# Fitting a minibinder to a SnoaL-like protein

A lone aspartate, the only acidic residue in the binding site, sits on a helix beside a patch of alanines and a loop carrying threonine, tryptophan and asparagine. This surface belongs to our target, a SnoaL-like domain-containing protein from Burkholderiales.

Target sequence: MARNARAAPGNDMATMTEHHATSTNASRVHAALQDVERRWNAAALTWNADALTALYAPEALFFGGRPGHAVGHAAILGYFASYAGTLRSASMSLVDQTLVELGADTLLAQGHANFRFVLADGRETASALRTTWVLVRRLGVWQILQHHFSPTPEAPPIQ

Starting binder, a helical design of 70 residues: MDEDLTFLERLRKYFSPDEVEDVLRALRAIFGEDGFSYLMNGNSPEAREMKRVALRIAFSLARRYRRRQQ

Folding the sequences together gives this model.
């Protein structure tokens, strides 16, 4: 029975192809996440509900900082608009993200986000939240198909 | 009438040259390079919807800029 070694030393083409594809995929996936992060922050700079909603796919699923489940653009717009008069600006920084490529045009990112808010009364607040994003590329543009963020539990929810 | 204009022509109809420049910069940041190109050059039903959304954003941004100038 022939041993099947990973990328045998004498097989430079297979090794090179594997490493190039892996490196290209990892680079592409990180760039996609960074692109959406930058665009989210650009939209949140003035808390523009239409701009924030435009980042999301038309059928997107969203659990945010309110109890309800927002599904689709109308509900997601309503979610962002519900902070009118409360939030003036926001930004977030994705940290400790684990990325999974689900397909050529689909990725999942899970980790944490450090949010900063400027409130309408001038107060500045911050929250460190757990986050999950599923991103899809459509018409050359990465969109948020699923977004979930929530506080880190203090204890297991079995009490 | 407005539907016969390109997106850039629509912006120039409602906003000053300086405002158009600021709005386009903001739209590029929000939509990204690929999304912005699609916004400016696309003609599909999806591109038309994106243009409608972008115009709403532009009016919101222009109101904010004008308040700052006062």
């Amino acid at each position: 029975m022939a041993r099947n070694a990973r990328a045998a030393p004498g097989n430079d083409m297979a090794t090179m192809t594997e490493h190039h594809a892996t490196s290209t995929n990892a680079s592409r996936v990180h760039a996609a996440l960074q692109d959406v992060e930058r665009r989210w922050n650009a939209a949140a700079l003035t808390w523009n509900a239409d701009a924030l909603t435009a980042l999301y796919a038309p059928e997107a699923l969203f659990f945010g900082g309110r109890p309800g489940h927002a599904v689709g653009h109308a509900a997601i717009l309503g979610y962002f608009a519900s902070y009118a008069g409360t939030l003036r600006s926001a930004s977030m920084s994705l940290v400790d993200q684990t990325l999974v490529e689900l397909g050529a045009d689909t990725l999942l990112a899970q980790g944490h986000a450090n949010f900063r808010f400027v409130l309408a009364d001038g107060r500045e607040t911050a929250s460190a939240l757990r986050t999950t994003w599923v991103l899809v590329r459509r018409l050359g543009v990465w969109q948020i198909l699923q977004h979930h963020f929530s506080p880190t539990p203090e204890a297991p929810p079995i009490q | 009438m407005d539907e016969d204009l390109t997106f850039l022509e629509r912006l120039r109809k409602y906003f000053s040259p300086d405002e158009v420049e600021d709005v386009l910069r903001a739209l590029r940041a929000i939509f990204g390079e690929d999304g912005f190109s699609y916004l400016m050059n696309g003609n599909s039903p999806e591109a038309r919807e994106m243009k409608r959304v972008a115009l709403r954003i532009a009016f919101s941004l222009a109101r904010r800029y004008r308040r700052r100038q006062q």

All structures and binding changes here are computed, and none is measured in the lab.

At the start, I30 on the binder's second helix rests against target A42, A43 and A51 and makes a backbone hydrogen bond to target R39, while binder F31 meets target A54. Binder Y38 and E46 touch target L139. Along the binder's fourth helix, R56 forms a salt bridge with the target's aspartate, D50, and I57 lies against target D50 and A51. Further along, S60 hydrogen-bonds to target N48 and R64 leans on target T46.

Each candidate is made from the running best, initially this design, and compared with it. Substitutions always refer to the binder.

## Candidate 1

F31->E + L61->H: keep or toss, binding-wise?

Prediction: Toss; binding worsens sharply. Binder F31 had rested on target A54, and L61 only grazed target T46. The variant cannot be placed on the target with confidence. Putting a charge against a nonpolar patch is a plausible cause, though this pair does not separate the two substitutions.

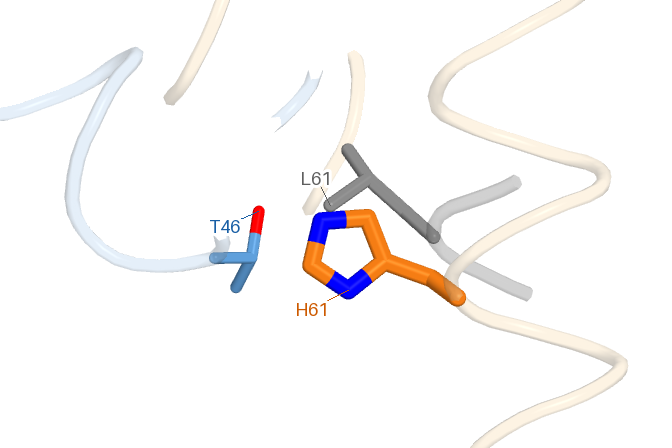
L61->H near target T46, with the variant laid onto the earlier design's pose, the old side chain gray, the new one orange and the target blue. In every panel, a dashed line is a polar contact in that particular model; a bond that most other predictions lack is treated as absent in the text.

## Candidate 2

If the F31->D variant were made, would it lose grip on the target?

Prediction: Yes, its grip would loosen greatly. Again no reliable bound arrangement emerges, and this time position 31 alone is responsible. Aspartate is short and costly to take out of water, so it probably cannot replace a ring lying against the methyl group of target A54.

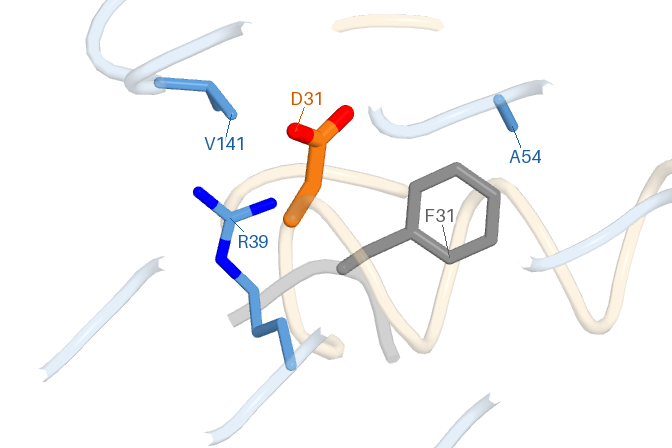
F31->D with target R39, A54 and V141.

## Candidate 3

Following A26->R + I57->V, how does the binder compare with the running best?

Prediction: It binds better, and both substitutions carry forward. Position 26, on the second helix, has no stable contact before or after. Binder V57 keeps isoleucine's contacts with target D50 and A51, and binder V53 now reaches target A54. The smaller valine may let the fourth helix settle closer, but neither substitution can be credited alone.

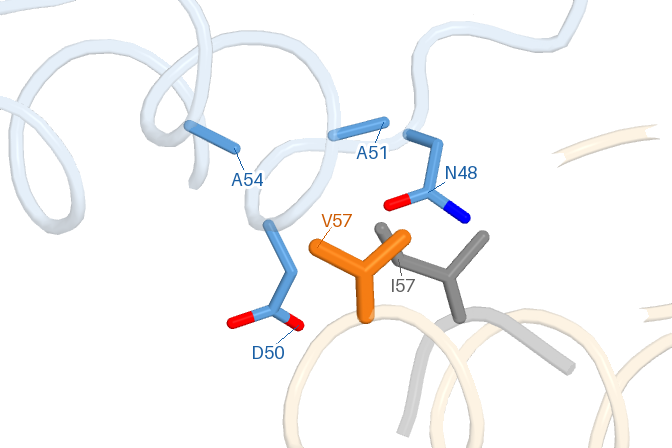
I57->V with target N48, D50, A51 and A54.

## Candidate 4

What is your best estimate: does D34->E strengthen, weaken or preserve binding?

Prediction: It preserves binding, and D34 stays. On the binder's third helix, either acid touches target G140, and the longer glutamate adds a salt bridge to target R137. Ion pairs compete with water and often yield little, which may explain the lack of benefit.

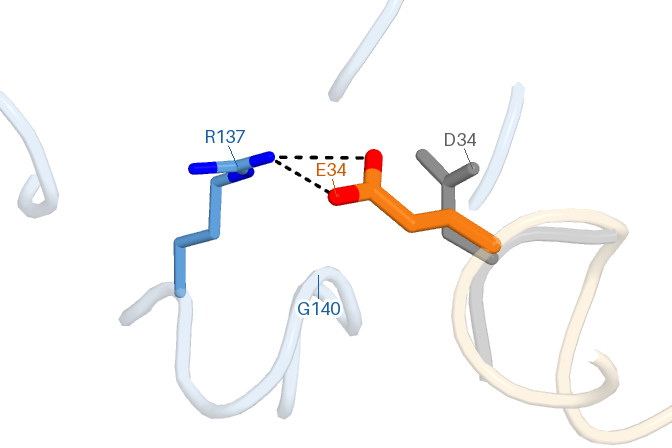
D34->E with target R137 and G140.

## Candidate 5

Claim: the Y38->V variant and the running best bind about equally. True or false?

Prediction: False; the variant binds better and becomes the running best. Valine, also on the third helix, meets target L139 as tyrosine did, while binder M50 loses its contact with that leucine. A compact nonpolar side chain may suit this target loop, but the contacts do not explain the gain.

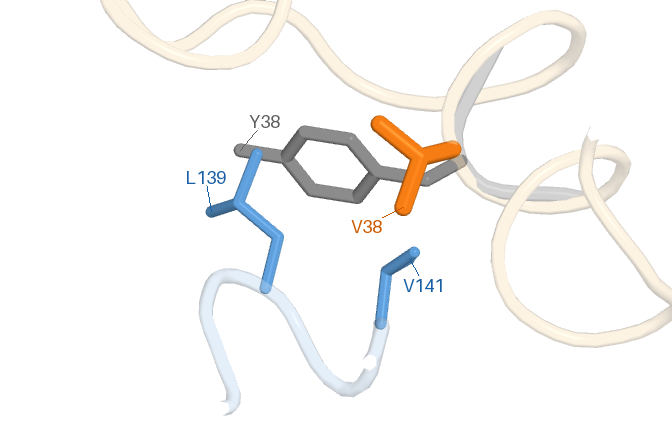
Y38->V with target L139 and V141.

## Candidate 6

Is F31->Y affinity-enhancing, affinity-reducing or affinity-neutral?

Prediction: Affinity-neutral, so F31 stays. Phenylalanine's packing against target A54 gives way to light contact with target R39, A54 and V141, and binder R56 regains a salt bridge to target D50. Keeping the aromatic ring probably explains why tyrosine is tolerated where aspartate is not.

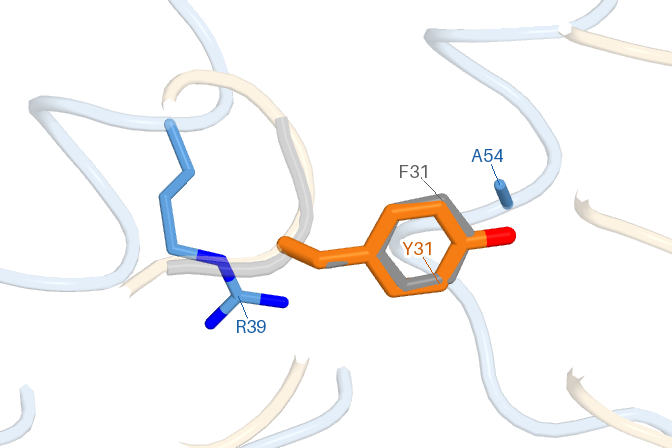
F31->Y with target R39 and A54.

## Candidate 7

V53->Y + R64->T: keep or toss, as far as binding goes?

Prediction: Either. Binding is about the same, and the running best stands. Binder position 53 shifts from target A54 and H73 to target T53 and A54, while the short threonine at 64 loses touch with target T46. Elsewhere, binder I30 gains contact with target A42, and binder R56 packs and pairs its charge with target D50. Gains and losses may cancel.

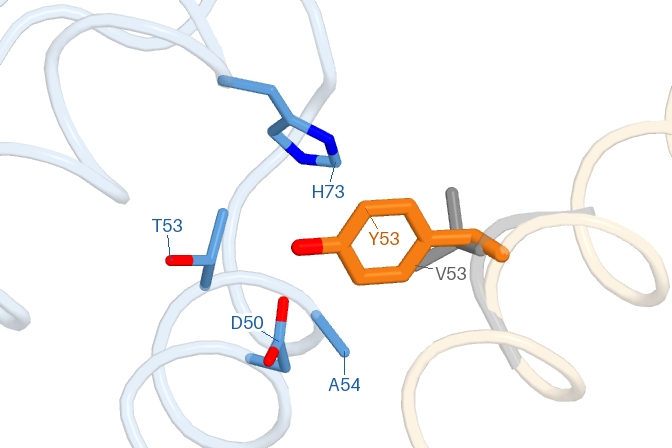
V53->Y with target D50, T53, A54 and H73.

## Candidate 8

Would a variant carrying R56->K + L61->F lose grip on the target?

Prediction: No, its grip stays about the same, and neither substitution is kept. Arginine and lysine at 56 both only brush target D50 here, as leucine and phenylalanine at 61 brush target N48. Binder I30 picks up target A42. Such light contacts probably leave room for swaps that preserve charge or nonpolar character.

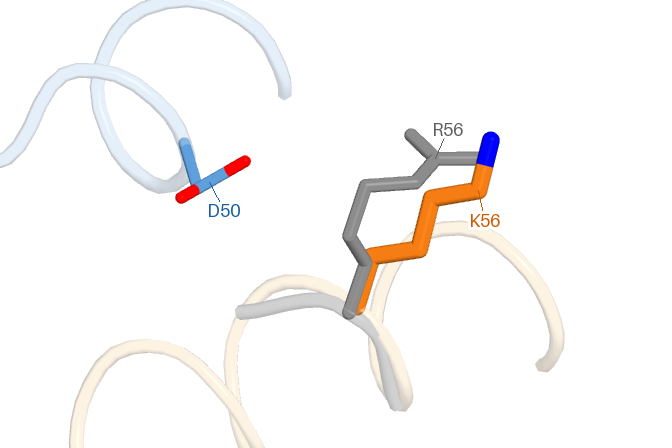
R56->K with target D50.

## Candidate 9

After F31->R + V53->T, how does binding compare with that of the running best?

Prediction: The variant binds worse and is dropped. Binder R31 makes a backbone hydrogen bond to target R39 but gives up target A54. The binder's new T53 keeps target A54 and loses target H73, and binder M50 moves from target V141 to target R138 and L139. Both substitutions make a nonpolar contact more polar, so either could contribute.

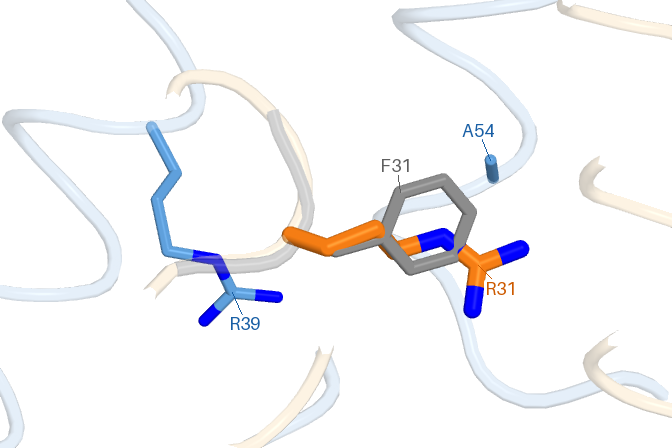
F31->R with target R39 and A54.

## Candidate 10

Would you estimate that R64->Q strengthens, weakens or preserves binding?

Prediction: It strengthens binding, and Q64 joins the running best. Arginine simply leaned on target T46. Glutamine hydrogen-bonds to that residue's backbone and side chain, and both bonds to and rests against target N48. An amide can donate and accept hydrogen bonds, which seems to suit this polar loop.

The second helix responds too. Binder R26 now hydrogen-bonds to target T46 and the backbone of target A42, and binder I30 gains contact with that alanine.

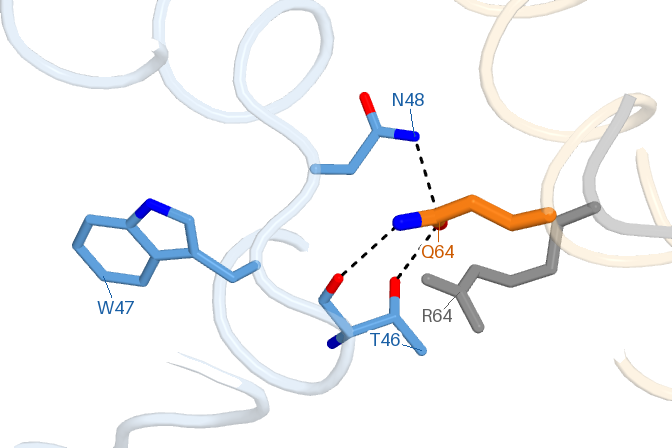
R64->Q with target T46, W47 and N48.

## Candidate 11

Claim: V53->L leaves binding about equal to that of the running best. True or false?

Prediction: True, so V53 stays. In the running best this fourth-helix valine touches target A54, and the longer leucine reaches target H73 as well. The added contact brings no clear benefit, suggesting that valine already covers enough.

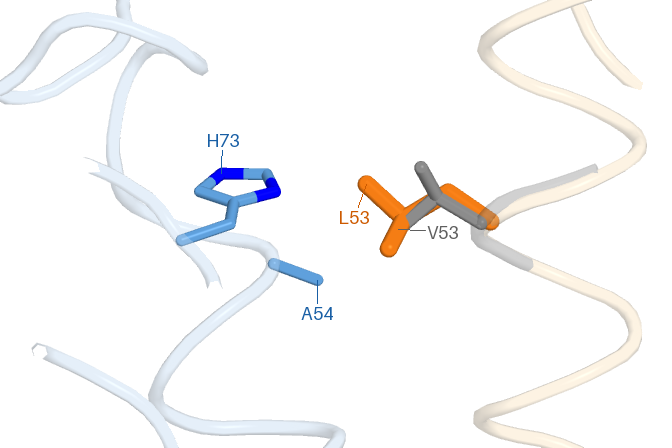
V53->L with target A54 and H73.

## Candidate 12

How would you categorise S60->H: affinity-enhancing, affinity-reducing or affinity-neutral?

Prediction: Strongly affinity-reducing, and it is dropped. Binder S60 hydrogen-bonds to target N48 and D50 and sits snugly against the aspartate, whereas histidine only rests on target N48. Binder R26 also loses its hydrogen bonds, and binder L61 its contact with target N48. The ring is probably too bulky and pushes its neighbours off the surface.

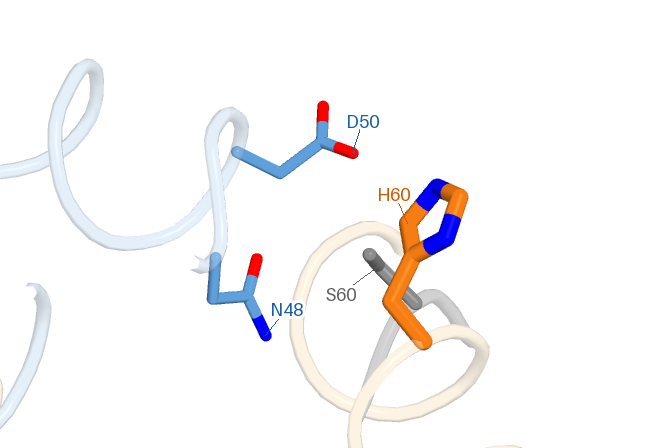
S60->H with target N48 and D50.

## Candidate 13

A47->G: keep or toss, binding-wise?

Prediction: Either. Binding is essentially unaffected, and binder A47 stays. Alanine and glycine at this fourth-helix position both just skim target L139, so the methyl group appears to add little.

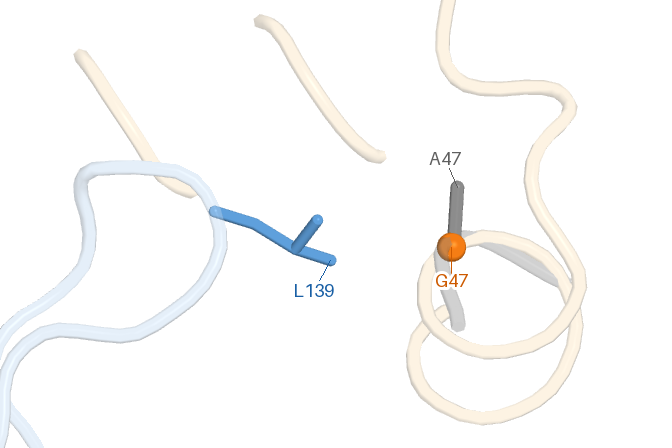
A47->G with target L139.

## Candidate 14

If the L5->D + R56->N variant were made, would its grip loosen?

Prediction: No, it holds about as well, and the running best is unchanged. Binder position 5 lies in a loop with no lasting target contact either way. Asparagine at 56 gives up the salt bridge to target D50 and makes nothing in its place. That bridge, which comes and goes among the candidates, looks dispensable.

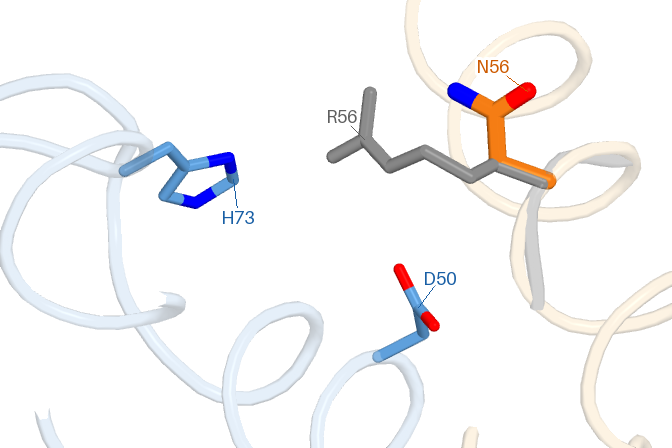
R56->N with target D50 and H73.

## Candidate 15

Following S60->A, how does the binder compare with the running best?

Prediction: It binds comparably, and S60 stays. Alanine still sits against target D50 but cannot make serine's hydrogen bonds to target N48 and D50, and binder L61 slips off target N48. Set beside the histidine result, this suggests that small size matters more here than hydrogen bonding.

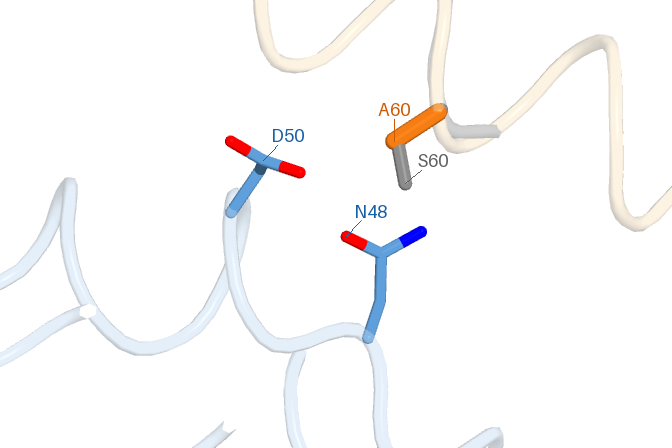
S60->A with target N48 and D50.

## Candidate 16

By your estimate, does V23->A strengthen, weaken or preserve binding?

Prediction: It preserves binding and is not carried forward. Neither side chain at this second-helix position makes a stable target contact. Binder L61 again loses target N48 at no apparent cost, so that contact is probably minor.

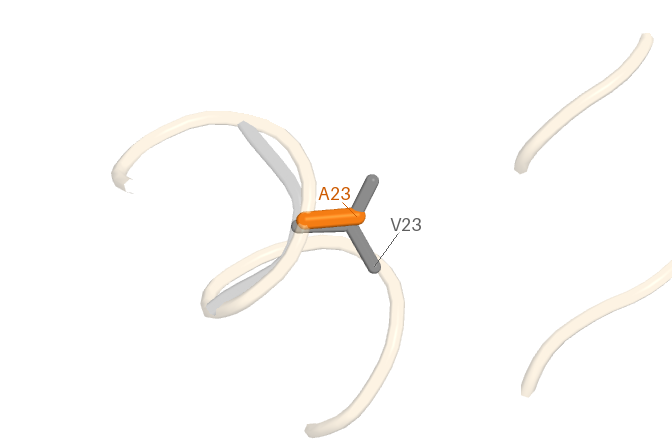
V23->A, with no target residue close enough to be drawn.

## Candidate 17

Claim: the S60->K variant binds about as well as the running best. True or false?

Prediction: False; it binds far worse and is dropped. Lysine might seem a natural partner for target D50, yet it only grazes that residue and target N48, losing serine's hydrogen bonds. Binder R26 loses its bond to the backbone of target A42, and target N48 loses both its bond to binder Q64 and its packing with binder L61. Bulk apparently outweighs a complementary charge.

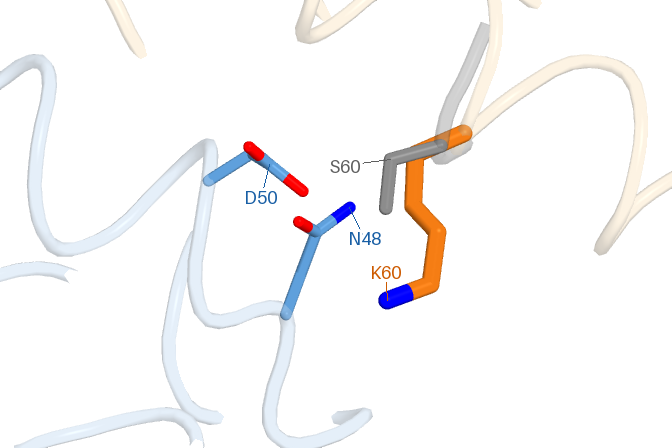
S60->K with target N48 and D50.

## Candidate 18

Which category fits G32->D + S60->Q: affinity-enhancing, affinity-reducing or affinity-neutral?

Prediction: Affinity-reducing by a wide margin, so neither is kept. Binder G32, in a loop, had lightly touched target R39, and S60 had bonded to target N48 and D50. The variant has no dependable placement from which to read contacts. Glutamine fits the pattern of crowding at 60, but losing a flexible loop glycine could also hurt.

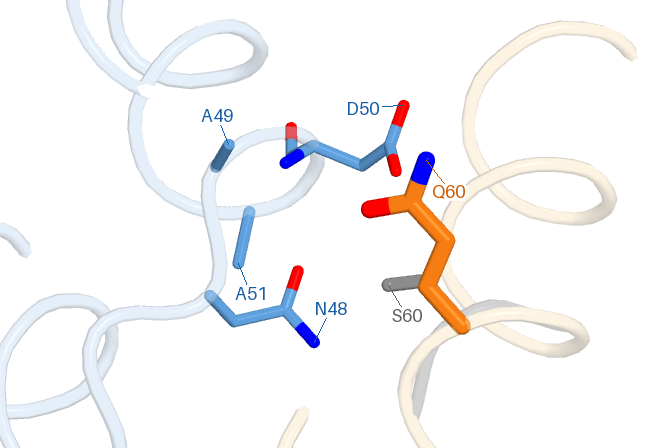
S60->Q with target N48, A49, D50 and A51, the variant laid onto the earlier design's pose.

## Candidate 19

F31->Y, now in a binder carrying Q64: keep or toss?

Prediction: Either. Binding is about the same, and F31 stays. As before, tyrosine trades packing against target A54 for glancing contact with target R39, A54 and V141. The repeat supports the idea that either ring serves here.

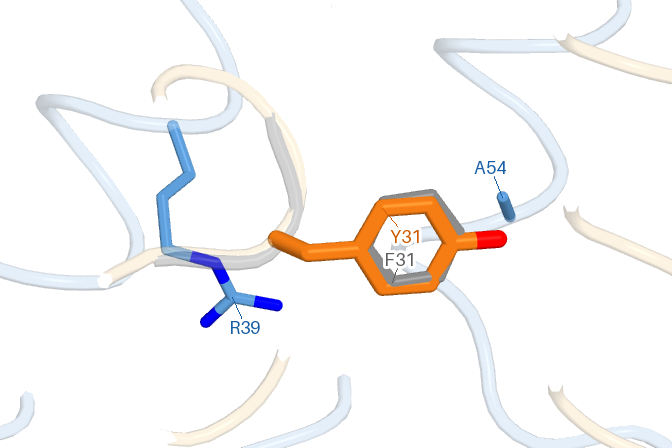
F31->Y with target R39 and A54.

## The overall best

Candidate 10 is the overall best. It carries A26->R + Y38->V + I57->V + R64->Q, has a confidently modelled interface, and is predicted to bind far better than the start.

Final sequence: MDEDLTFLERLRKYFSPDEVEDVLRRLRAIFGEDGFSVLMNGNSPEAREMKRVALRVAFSLARQYRRRQQ

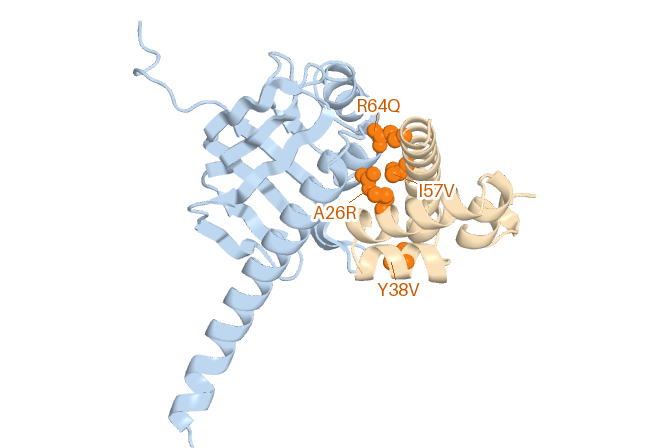
The whole final complex, with the target pale blue, the binder pale orange and the side chains that differ from the start as orange spheres.

## What this target wants from a binder

The predictions favor nonpolar cover for the target's alanines, supplied by binder I30, F31, V53 and V57. Position 31 does best with an aromatic ring, either phenylalanine or tyrosine, and position 53 accepts valine or leucine. I30 is never varied, and the benefit of V57 cannot be separated from that of R26. Against target L139, valine at binder position 38 is preferred to tyrosine.

Beside target N48 and D50, the predictions favor a small residue at binder position 60, either serine or alanine. The target loop holding T46 and N48 suits hydrogen-bonding partners, with glutamine at binder position 64 and apparent support from binder R26.

The predictions argue against bulk at position 60 and charge at position 31, most clearly an acid. Salt bridges from binder positions 34 and 56 add little to predicted binding, so close fit appears to matter more on this surface than pairing charges.